User: The target is a thioredoxin family protein from Fulvivirga, and the binder is a nanobody.
Target sequence: MKTLKNFSLVFILGLWAHIGCAQDQEEVKWHTNFNEALTEAKAEHKPILISFAGSDWCKPCIKLSKEVFDDSKFKDYAKENLVLMLADFPRLRKNQPDKDQIKANEALAAKYNKAGSFPLVVLIDSDEHVITQTGYQAGGSDNFISFLEKATEK
Starting binder sequence: QVQLQESGGGLVQPGGSLTLSCAASGYTYDTLTMGWFRQAPGKENEGVAAINLILGRTTYADSVKGRFTISRDNAKDTVYLRMNSLKPEDTAIYYCASARFPGIDFDEFDYWGQGTQVTVSS

Predicted complex (target, then binder):
Amino acid sequence: MKTLKNFSLVFILGLWAHIGCAQDQEEVKWHTNFNEALTEAKAEHKPILISFAGSDWCKPCIKLSKEVFDDSKFKDYAKENLVLMLADFPRLRKNQPDKDQIKANEALAAKYNKAGSFPLVVLIDSDEHVITQTGYQAGGSDNFISFLEKATEK
Amino acid sequence: QVQLQESGGGLVQPGGSLTLSCAASGYTYDTLTMGWFRQAPGKENEGVAAINLILGRTTYADSVKGRFTISRDNAKDTVYLRMNSLKPEDTAIYYCASARFPGIDFDEFDYWGQGTQVTVSS
């Protein structure tokens, strides 16, 4: 009688009951095709966050993902404010993408990661101008979001 | 430990071409740079070419720029040295080497192959 929120016409309006289930939260999209990311960024008037990562060899890259990109606060921020672009450079045979993807990621790094730093996060606008860049930062998603907000404030 | 095996050496005429291969095996997970070194008779070992296995960025000794090309195929754990326009002074034992750092300078290589002979006869 009382269990299924029978007075929960409010639960349709009770925001956090629907959002608070972390397992039901939809994952954010990480593009691997830059032209698709750019098309979305233009359509939604959002900057692109490009992550240059070494998913199977770069310990600070893995740490950045766990502390920031996988955190629900960052995911919520990114859904509203960013288009996400992943340029991954795995080392292991079994993790190699196809050759066209490898060449595309190398071309993106030639443009935005000239020093070859890992991790590197580059924030660009929809006209492809660099707003800011950073490596690994401690302090979790709160600190990382604050950094992004400062870089984009007017 | 990573093990490196060179192949493709041999005798070639001046102006000819040769491609060396270096297959990496064993513990390759942290091998981030590979390169080629050579030692001619009576000379010190010198760097020839190096490649970052992550980004594919390269460096070359001045003596081989424009003639030699280093490339990698991480799906095969193999690095290649294509040598064109070979000269008698390219005669040497060529060694494959690997490093755990992403740098492409000719310093700090950790592991070495046994070498393959390249002879350019005039």
Structures and outcomes alike are computed here, not measured, so experiments could tell a different story. Take the first design: Y29M and L32R in CDR1, with L53D in CDR2. What did the old residues do, and does the design gain?

Advisor: Counting residues sequentially along each chain, the binder's Y29 only grazes the target's W57, R91 and L92. L53 lightly touches R91, and L32 has no lasting contact. The design is expected to be a much weaker binder, so the parent sequence stays unchanged. The model finds no reliable placement for the three new side chains. One possible reason is that L32R brings a positive charge towards the target's own R91, though the changes can't be separated.

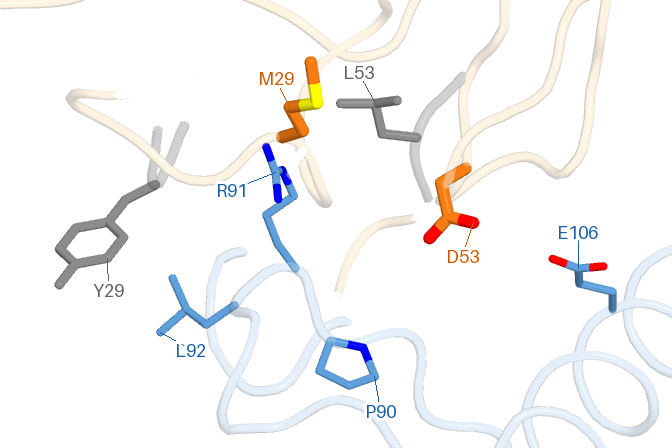
Y29M and L53D laid onto the earlier pose near target residues P90, R91, L92 and E106, with old side chains gray, new ones orange and the target blue. Each close-up shows one of several predicted models, with close polar atoms joined by dashes; the text counts only contacts that most of the models share.

User: Next come Y29K and T31N in CDR1, plus P102F in CDR3. What is at stake?

Advisor: Y29 has those same light touches, T31 makes a backbone hydrogen bond to the target's R91, and P102 contacts nothing steadily. This design is predicted to bind far more tightly, and all three changes carry forward into the parent sequence. K29 now rests against the target's W57, while N31 keeps the backbone bond. F102 still has no steady contact, but the binder's L32 and L53 now lean on R91. A positively charged lysine beside an aromatic ring is a favorable pairing, which may contribute.

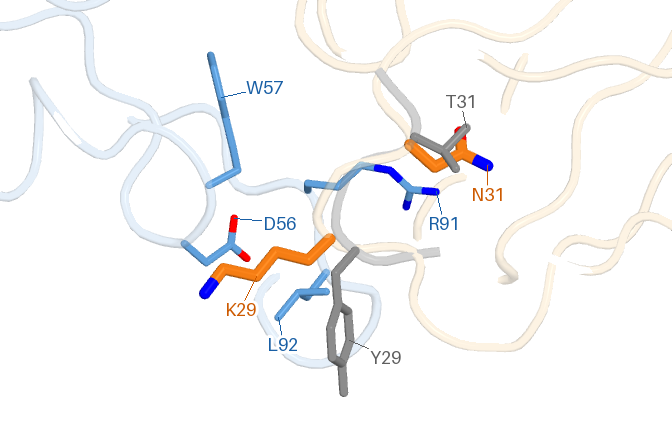
Y29K and T31N beside target residues D56, W57, R91 and L92.

User: From that parent sequence, what about T28D in CDR1 with I54Y and L55K in CDR2?

Advisor: T28 makes a backbone hydrogen bond to the target's R91. I54 sits among W57, F89, R91 and F118, and L55 nestles against F89, G116 and F118. The design underperforms by a wide margin in silico, and the parent sequence is kept. None of the new residues settles into a trustworthy position. L55K probably suits its spot poorly, since it puts a charge where leucine met two aromatic rings.

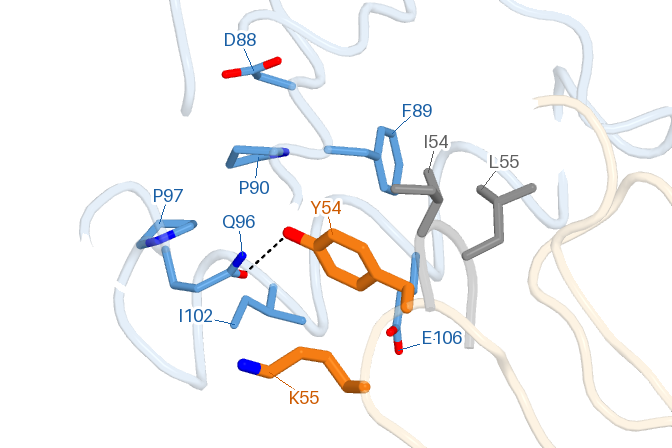
I54Y and L55K near target residues D88, F89, P90, Q96, P97, I102 and E106.

User: Suppose only the CDR2 pair changes, as I54S and L55W?

Advisor: These are the same two hydrophobic residues, I54 against W57, F89, R91 and F118, and L55 against F89, G116 and F118. The pair is expected to hurt badly, so neither change is kept. The modelled interface is no longer dependable. Serine is small and polar, so I54S likely gives up hydrophobic contact, but L55W may share the blame.

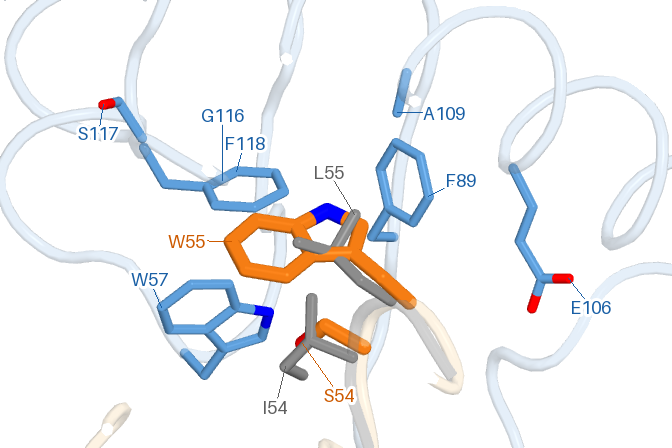
I54S and L55W laid onto the earlier pose near target residues W57, F89, E106, A109, G116, S117 and F118.

User: Does charge fare differently in N31R, L55D and G56K?

Advisor: N31 holds the backbone bond to R91, L55 packs against F89, G116 and F118, and G56 in CDR2 just brushes the target's E106. The prediction is much weaker binding, and the parent sequence stands. No new contact can be relied on. L55D would set a negative charge among largely nonpolar neighbors, a plausible cost, even though G56K offers E106 an opposite charge.

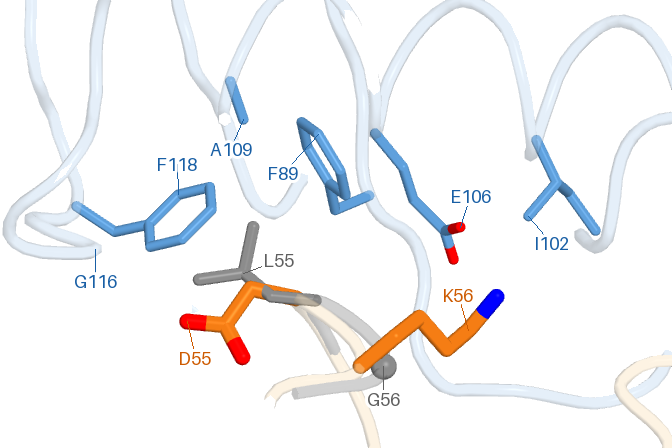
L55D and G56K laid onto the earlier pose near target residues F89, I102, E106, A109, G116 and F118.

User: Then K29D, L55G and F102L, which touch CDR1, CDR2 and CDR3 at once?

Advisor: K29 lies on the target's W57, L55 fills its place by F89, G116 and F118, and F102 has no steady partner. In silico, this design falls far behind the parent sequence, which is retained. The model can't place the altered residues with confidence. Glycine has no side chain to replace leucine's contacts, which may explain part of the loss; the effect of F102L alone can't be read from this.

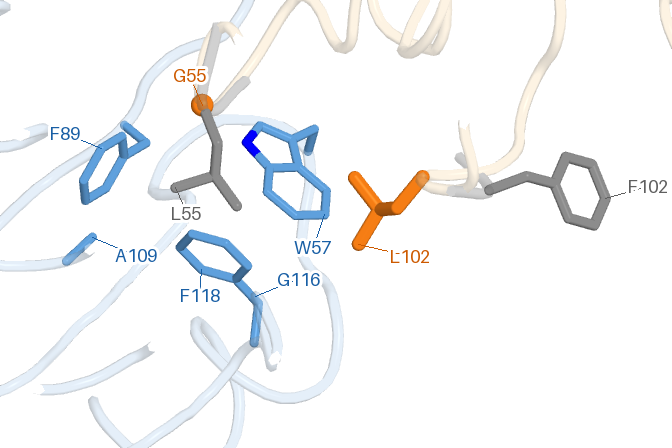
L55G and F102L laid onto the earlier pose near target residues W57, F89, A109, G116 and F118.

User: What of N31W together with I54L, where isoleucine becomes its close relative?

Advisor: N31 contributes its backbone bond to R91, and I54 touches W57, F89, R91 and F118. The design is expected to be a far weaker binder, and the parent sequence remains. Its binding arrangement is left uncertain. The old contacts don't settle why; tryptophan's bulk at 31 is one suspect, but I54L could matter too.

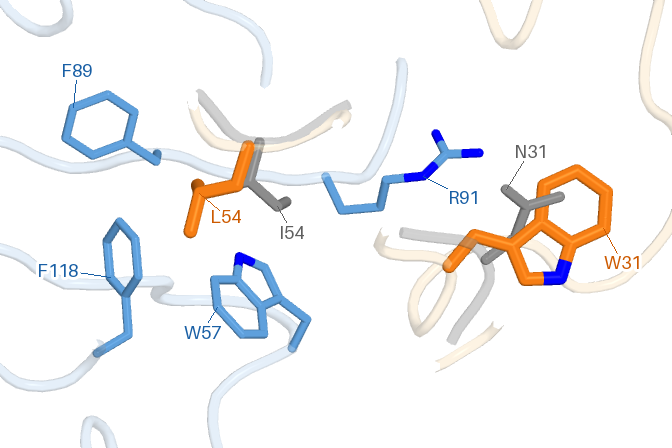
N31W and I54L laid onto the earlier pose near target residues W57, F89, R91 and F118.

User: Are gentler swaps tolerated, such as T28A, N31D and L55I?

Advisor: T28 and N31 both bond to R91 through their backbones, and L55 packs on F89, G116 and F118. Even so, predicted binding drops sharply, and nothing is carried forward. No clear replacement contacts emerge. Isoleucine is as hydrophobic as leucine but branches differently, so shape may count at 55, though the contacts alone don't prove it.

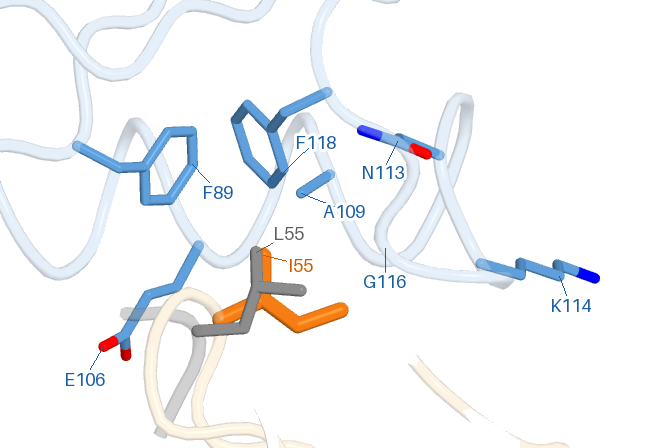
L55I near target residues F89, E106, A109, N113, K114, G116 and F118.

User: Consider N31L, L55G and A99R, the last in CDR3.

Advisor: N31 and L55 have the roles just described, while A99 has no steady target contact. This design underperforms heavily in silico, leaving the parent sequence in place. The model offers no firm position for the new residues. Losing the leucine side chain at 55 again looks costly, but N31L and A99R are not ruled out.

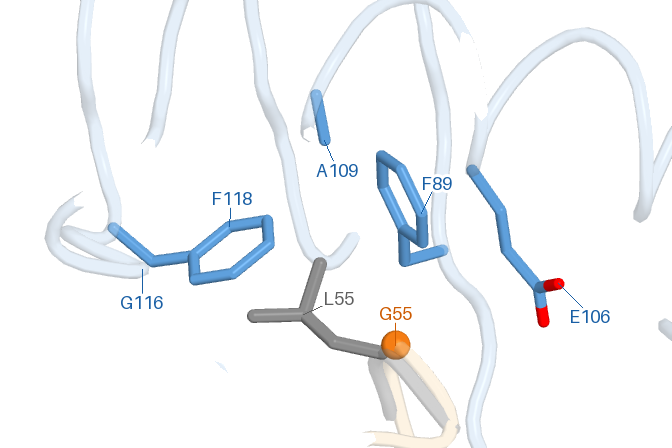
L55G laid onto the earlier pose near target residues F89, E106, A109, G116 and F118.

User: How about T28N, L55F and R57K, which keeps the positive charge at 57?

Advisor: The side chain of R57, in CDR2, hydrogen-bonds to the target's backbone at A109, N113 and K114. T28 has its backbone bond to R91, and L55 its packing on F89, G116 and F118. The combination is expected to hurt badly and is dropped. The modelled contacts lose their certainty. Lysine has fewer hydrogen-bonding groups than arginine, so R57K may not replace that network.

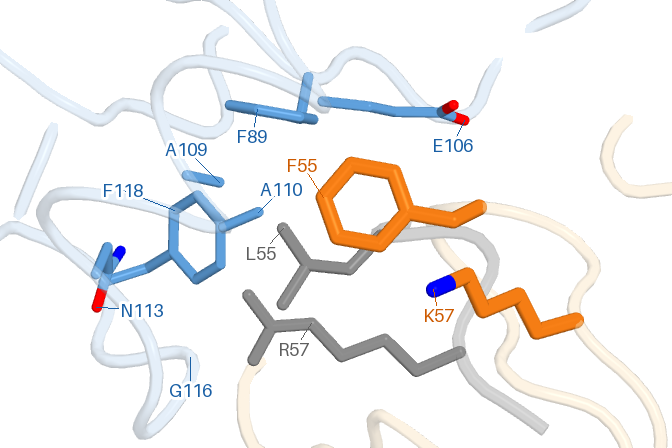
L55F and R57K near target residues F89, E106, A109, A110, N113, G116 and F118.

User: And T28R with I54L and L55I?

Advisor: T28 bonds to R91 through its backbone, I54 packs on W57, F89, R91 and F118, and L55 on F89, G116 and F118. Much weaker binding is predicted, so the parent sequence is unchanged. None of the three gets a dependable pose. T28R may set like charges against each other near R91, but the two CDR2 changes came with it.

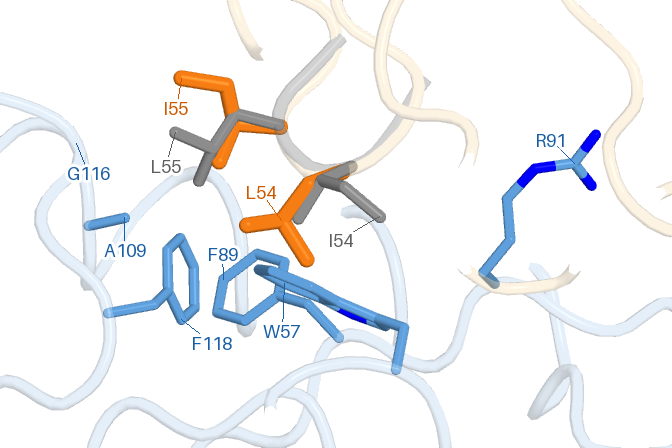
I54L and L55I laid onto the earlier pose near target residues W57, F89, R91, A109, G116 and F118.

User: Could a large aromatic work at 54, in N31D, I54W and L55Q?

Advisor: It would replace I54 amid W57, F89, R91 and F118, while L55Q alters the neighboring contact with F89, G116 and F118, and N31D the residue whose backbone bonds to R91. The design is computed to be far worse than the parent sequence, which continues. No convincing new packing appears. Glutamine's polar side chain is a likely poor match for the aromatic surroundings at 55.

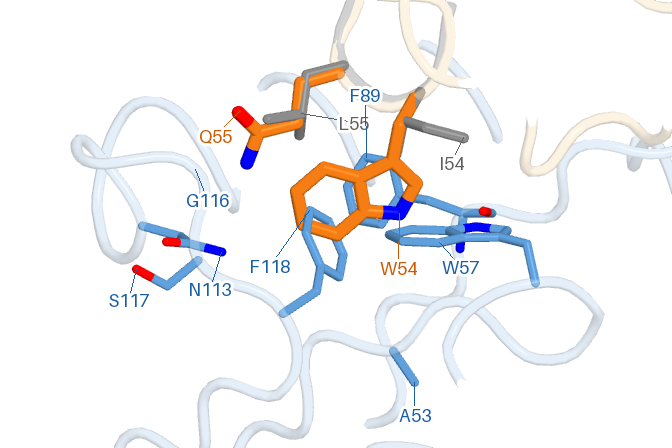
I54W and L55Q laid onto the earlier pose near target residues A53, W57, F89, N113, G116, S117 and F118.

User: What if both N31 and L55 become tyrosine, as N31Y and L55Y?

Advisor: N31 supplies the backbone bond to R91, and L55 the packing on F89, G116 and F118. Predicted binding is again much weaker, and both changes are discarded. The model commits to no new contacts. Tyrosine is larger than leucine and carries a polar hydroxyl, so it may fit poorly at 55, with N31Y a second possible cause.

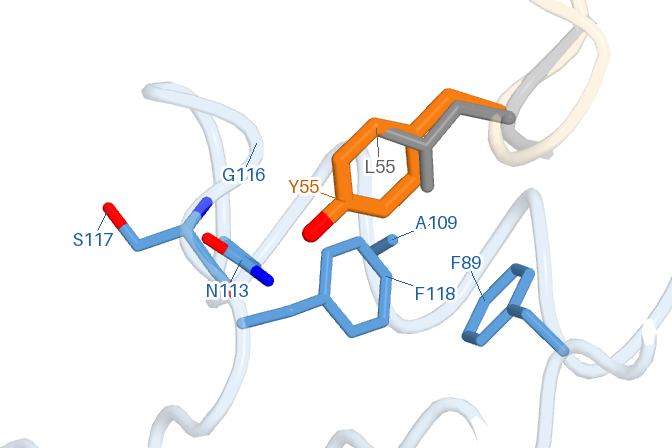
L55Y laid onto the earlier pose near target residues F89, A109, N113, G116, S117 and F118.

User: Now N31D, R57Y and F101L, the last in CDR3?

Advisor: N31 has its backbone bond to R91, R57 reaches the target's backbone at A109, N113 and K114, and F101 packs on W57. The design is expected to be a far poorer binder, so the parent sequence holds. Its new side chains have no reliable placement. Tyrosine lacks arginine's charge and has less hydrogen-bonding capacity, a probable loss at 57.

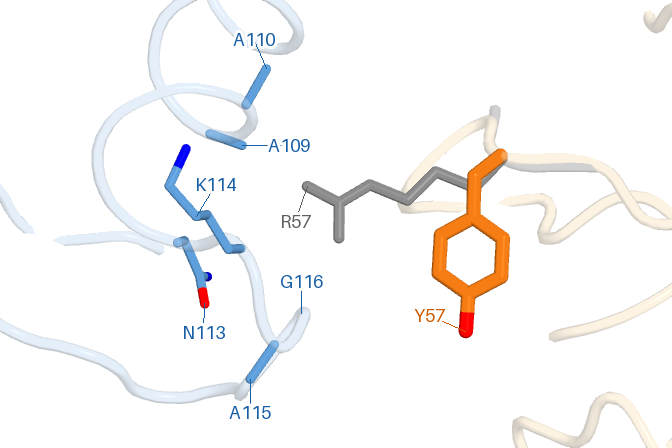
R57Y laid onto the earlier pose near target residues A109, A110, N113, K114, A115 and G116.

User: And L32R, I54E and G56W?

Advisor: L32 now packs on the target's W57 and R91, I54 on W57, F89, R91 and F118, and G56 only skims E106. In silico this design trails the parent sequence badly, and no change is adopted. The interface can't be modelled with confidence. I54E likely puts a charge where hydrophobic contact was useful, though all three changes could contribute.

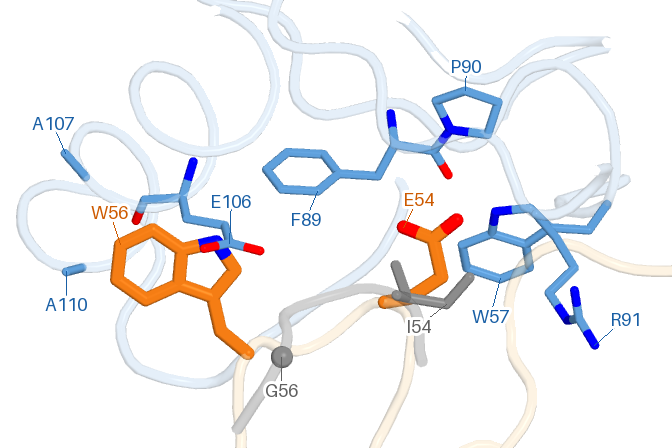
I54E and G56W laid onto the earlier pose near target residues W57, F89, P90, R91, E106, A107 and A110.

User: What about T28M in CDR1 with F102L in CDR3?

Advisor: T28 has a backbone bond to R91, and F102 has no steady contact. This design outperforms the parent sequence in silico, by a clear margin, and both changes carry forward. M28 packs on R91 instead of bonding to it, and L102 reaches W57 and F118. K29 also gains contact with D56, while the framework's A75 loses its packing on Q96. L102's hydrophobic contact with two aromatic residues may help, but the pair's effects aren't separated.

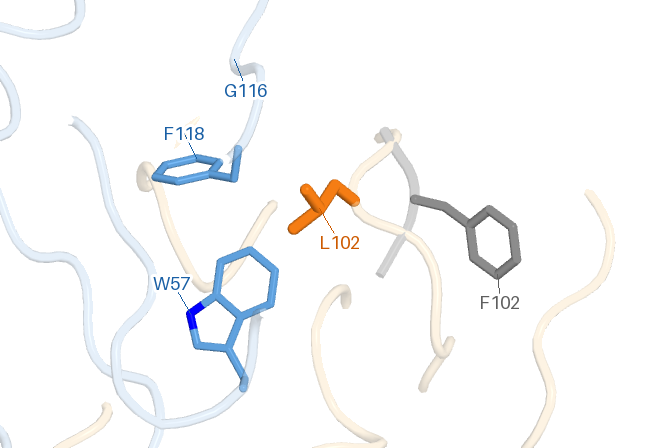
F102L near target residues W57, G116 and F118.

User: Which sequence is best overall, then?

Advisor: It is this one, predicted to bind far more tightly than the start, with a moderately confident interface. It carries T28M, Y29K, T31N and, across two steps, P102L.
Final binder sequence: QVQLQESGGGLVQPGGSLTLSCAASGYMKDNLTMGWFRQAPGKENEGVAAINLILGRTTYADSVKGRFTISRDNAKDTVYLRMNSLKPEDTAIYYCASARFLGIDFDEFDYWGQGTQVTVSS

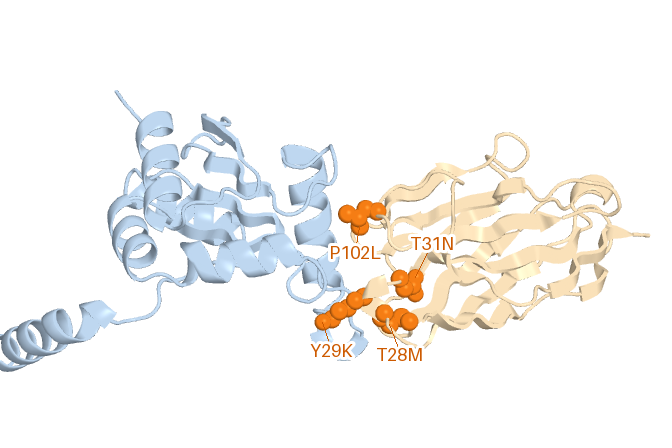
The whole final complex, with the target pale blue, the binder pale orange and the side chains that differ from the start as orange spheres.

User: What does this target want from a binder?

Advisor: The predictions favor a hydrophobic center. I54 meets W57, F89, R91 and F118, and L55 meets F89, G116 and F118. Every replacement tried at either position, whether polar, charged, larger or similar in size, sits in a much weaker predicted design. Each came with other changes, so keeping both is prudent rather than proven.

Around that center, keep an arginine at 57 for its hydrogen bonds to the target's backbone; lysine and tyrosine both appear in failed combinations. At 29, lysine suits W57 and nearby D56, whereas K29D appears in a losing design. At 28, methionine is the favored choice over the alternatives tried, and at 102, a leucine that reaches W57 and F118. N31 is best left alone, since its backbone bonds to R91 and every further substitution accompanies a loss. Keep L32 hydrophobic, because L32R fails in both combinations tested. In the framework, R72 pairs with E106, and D77 with R91 and R93, so their charges merit keeping.

Avoid placing charge or polarity at 54 and 55, and don't assume a close relative of either residue will do.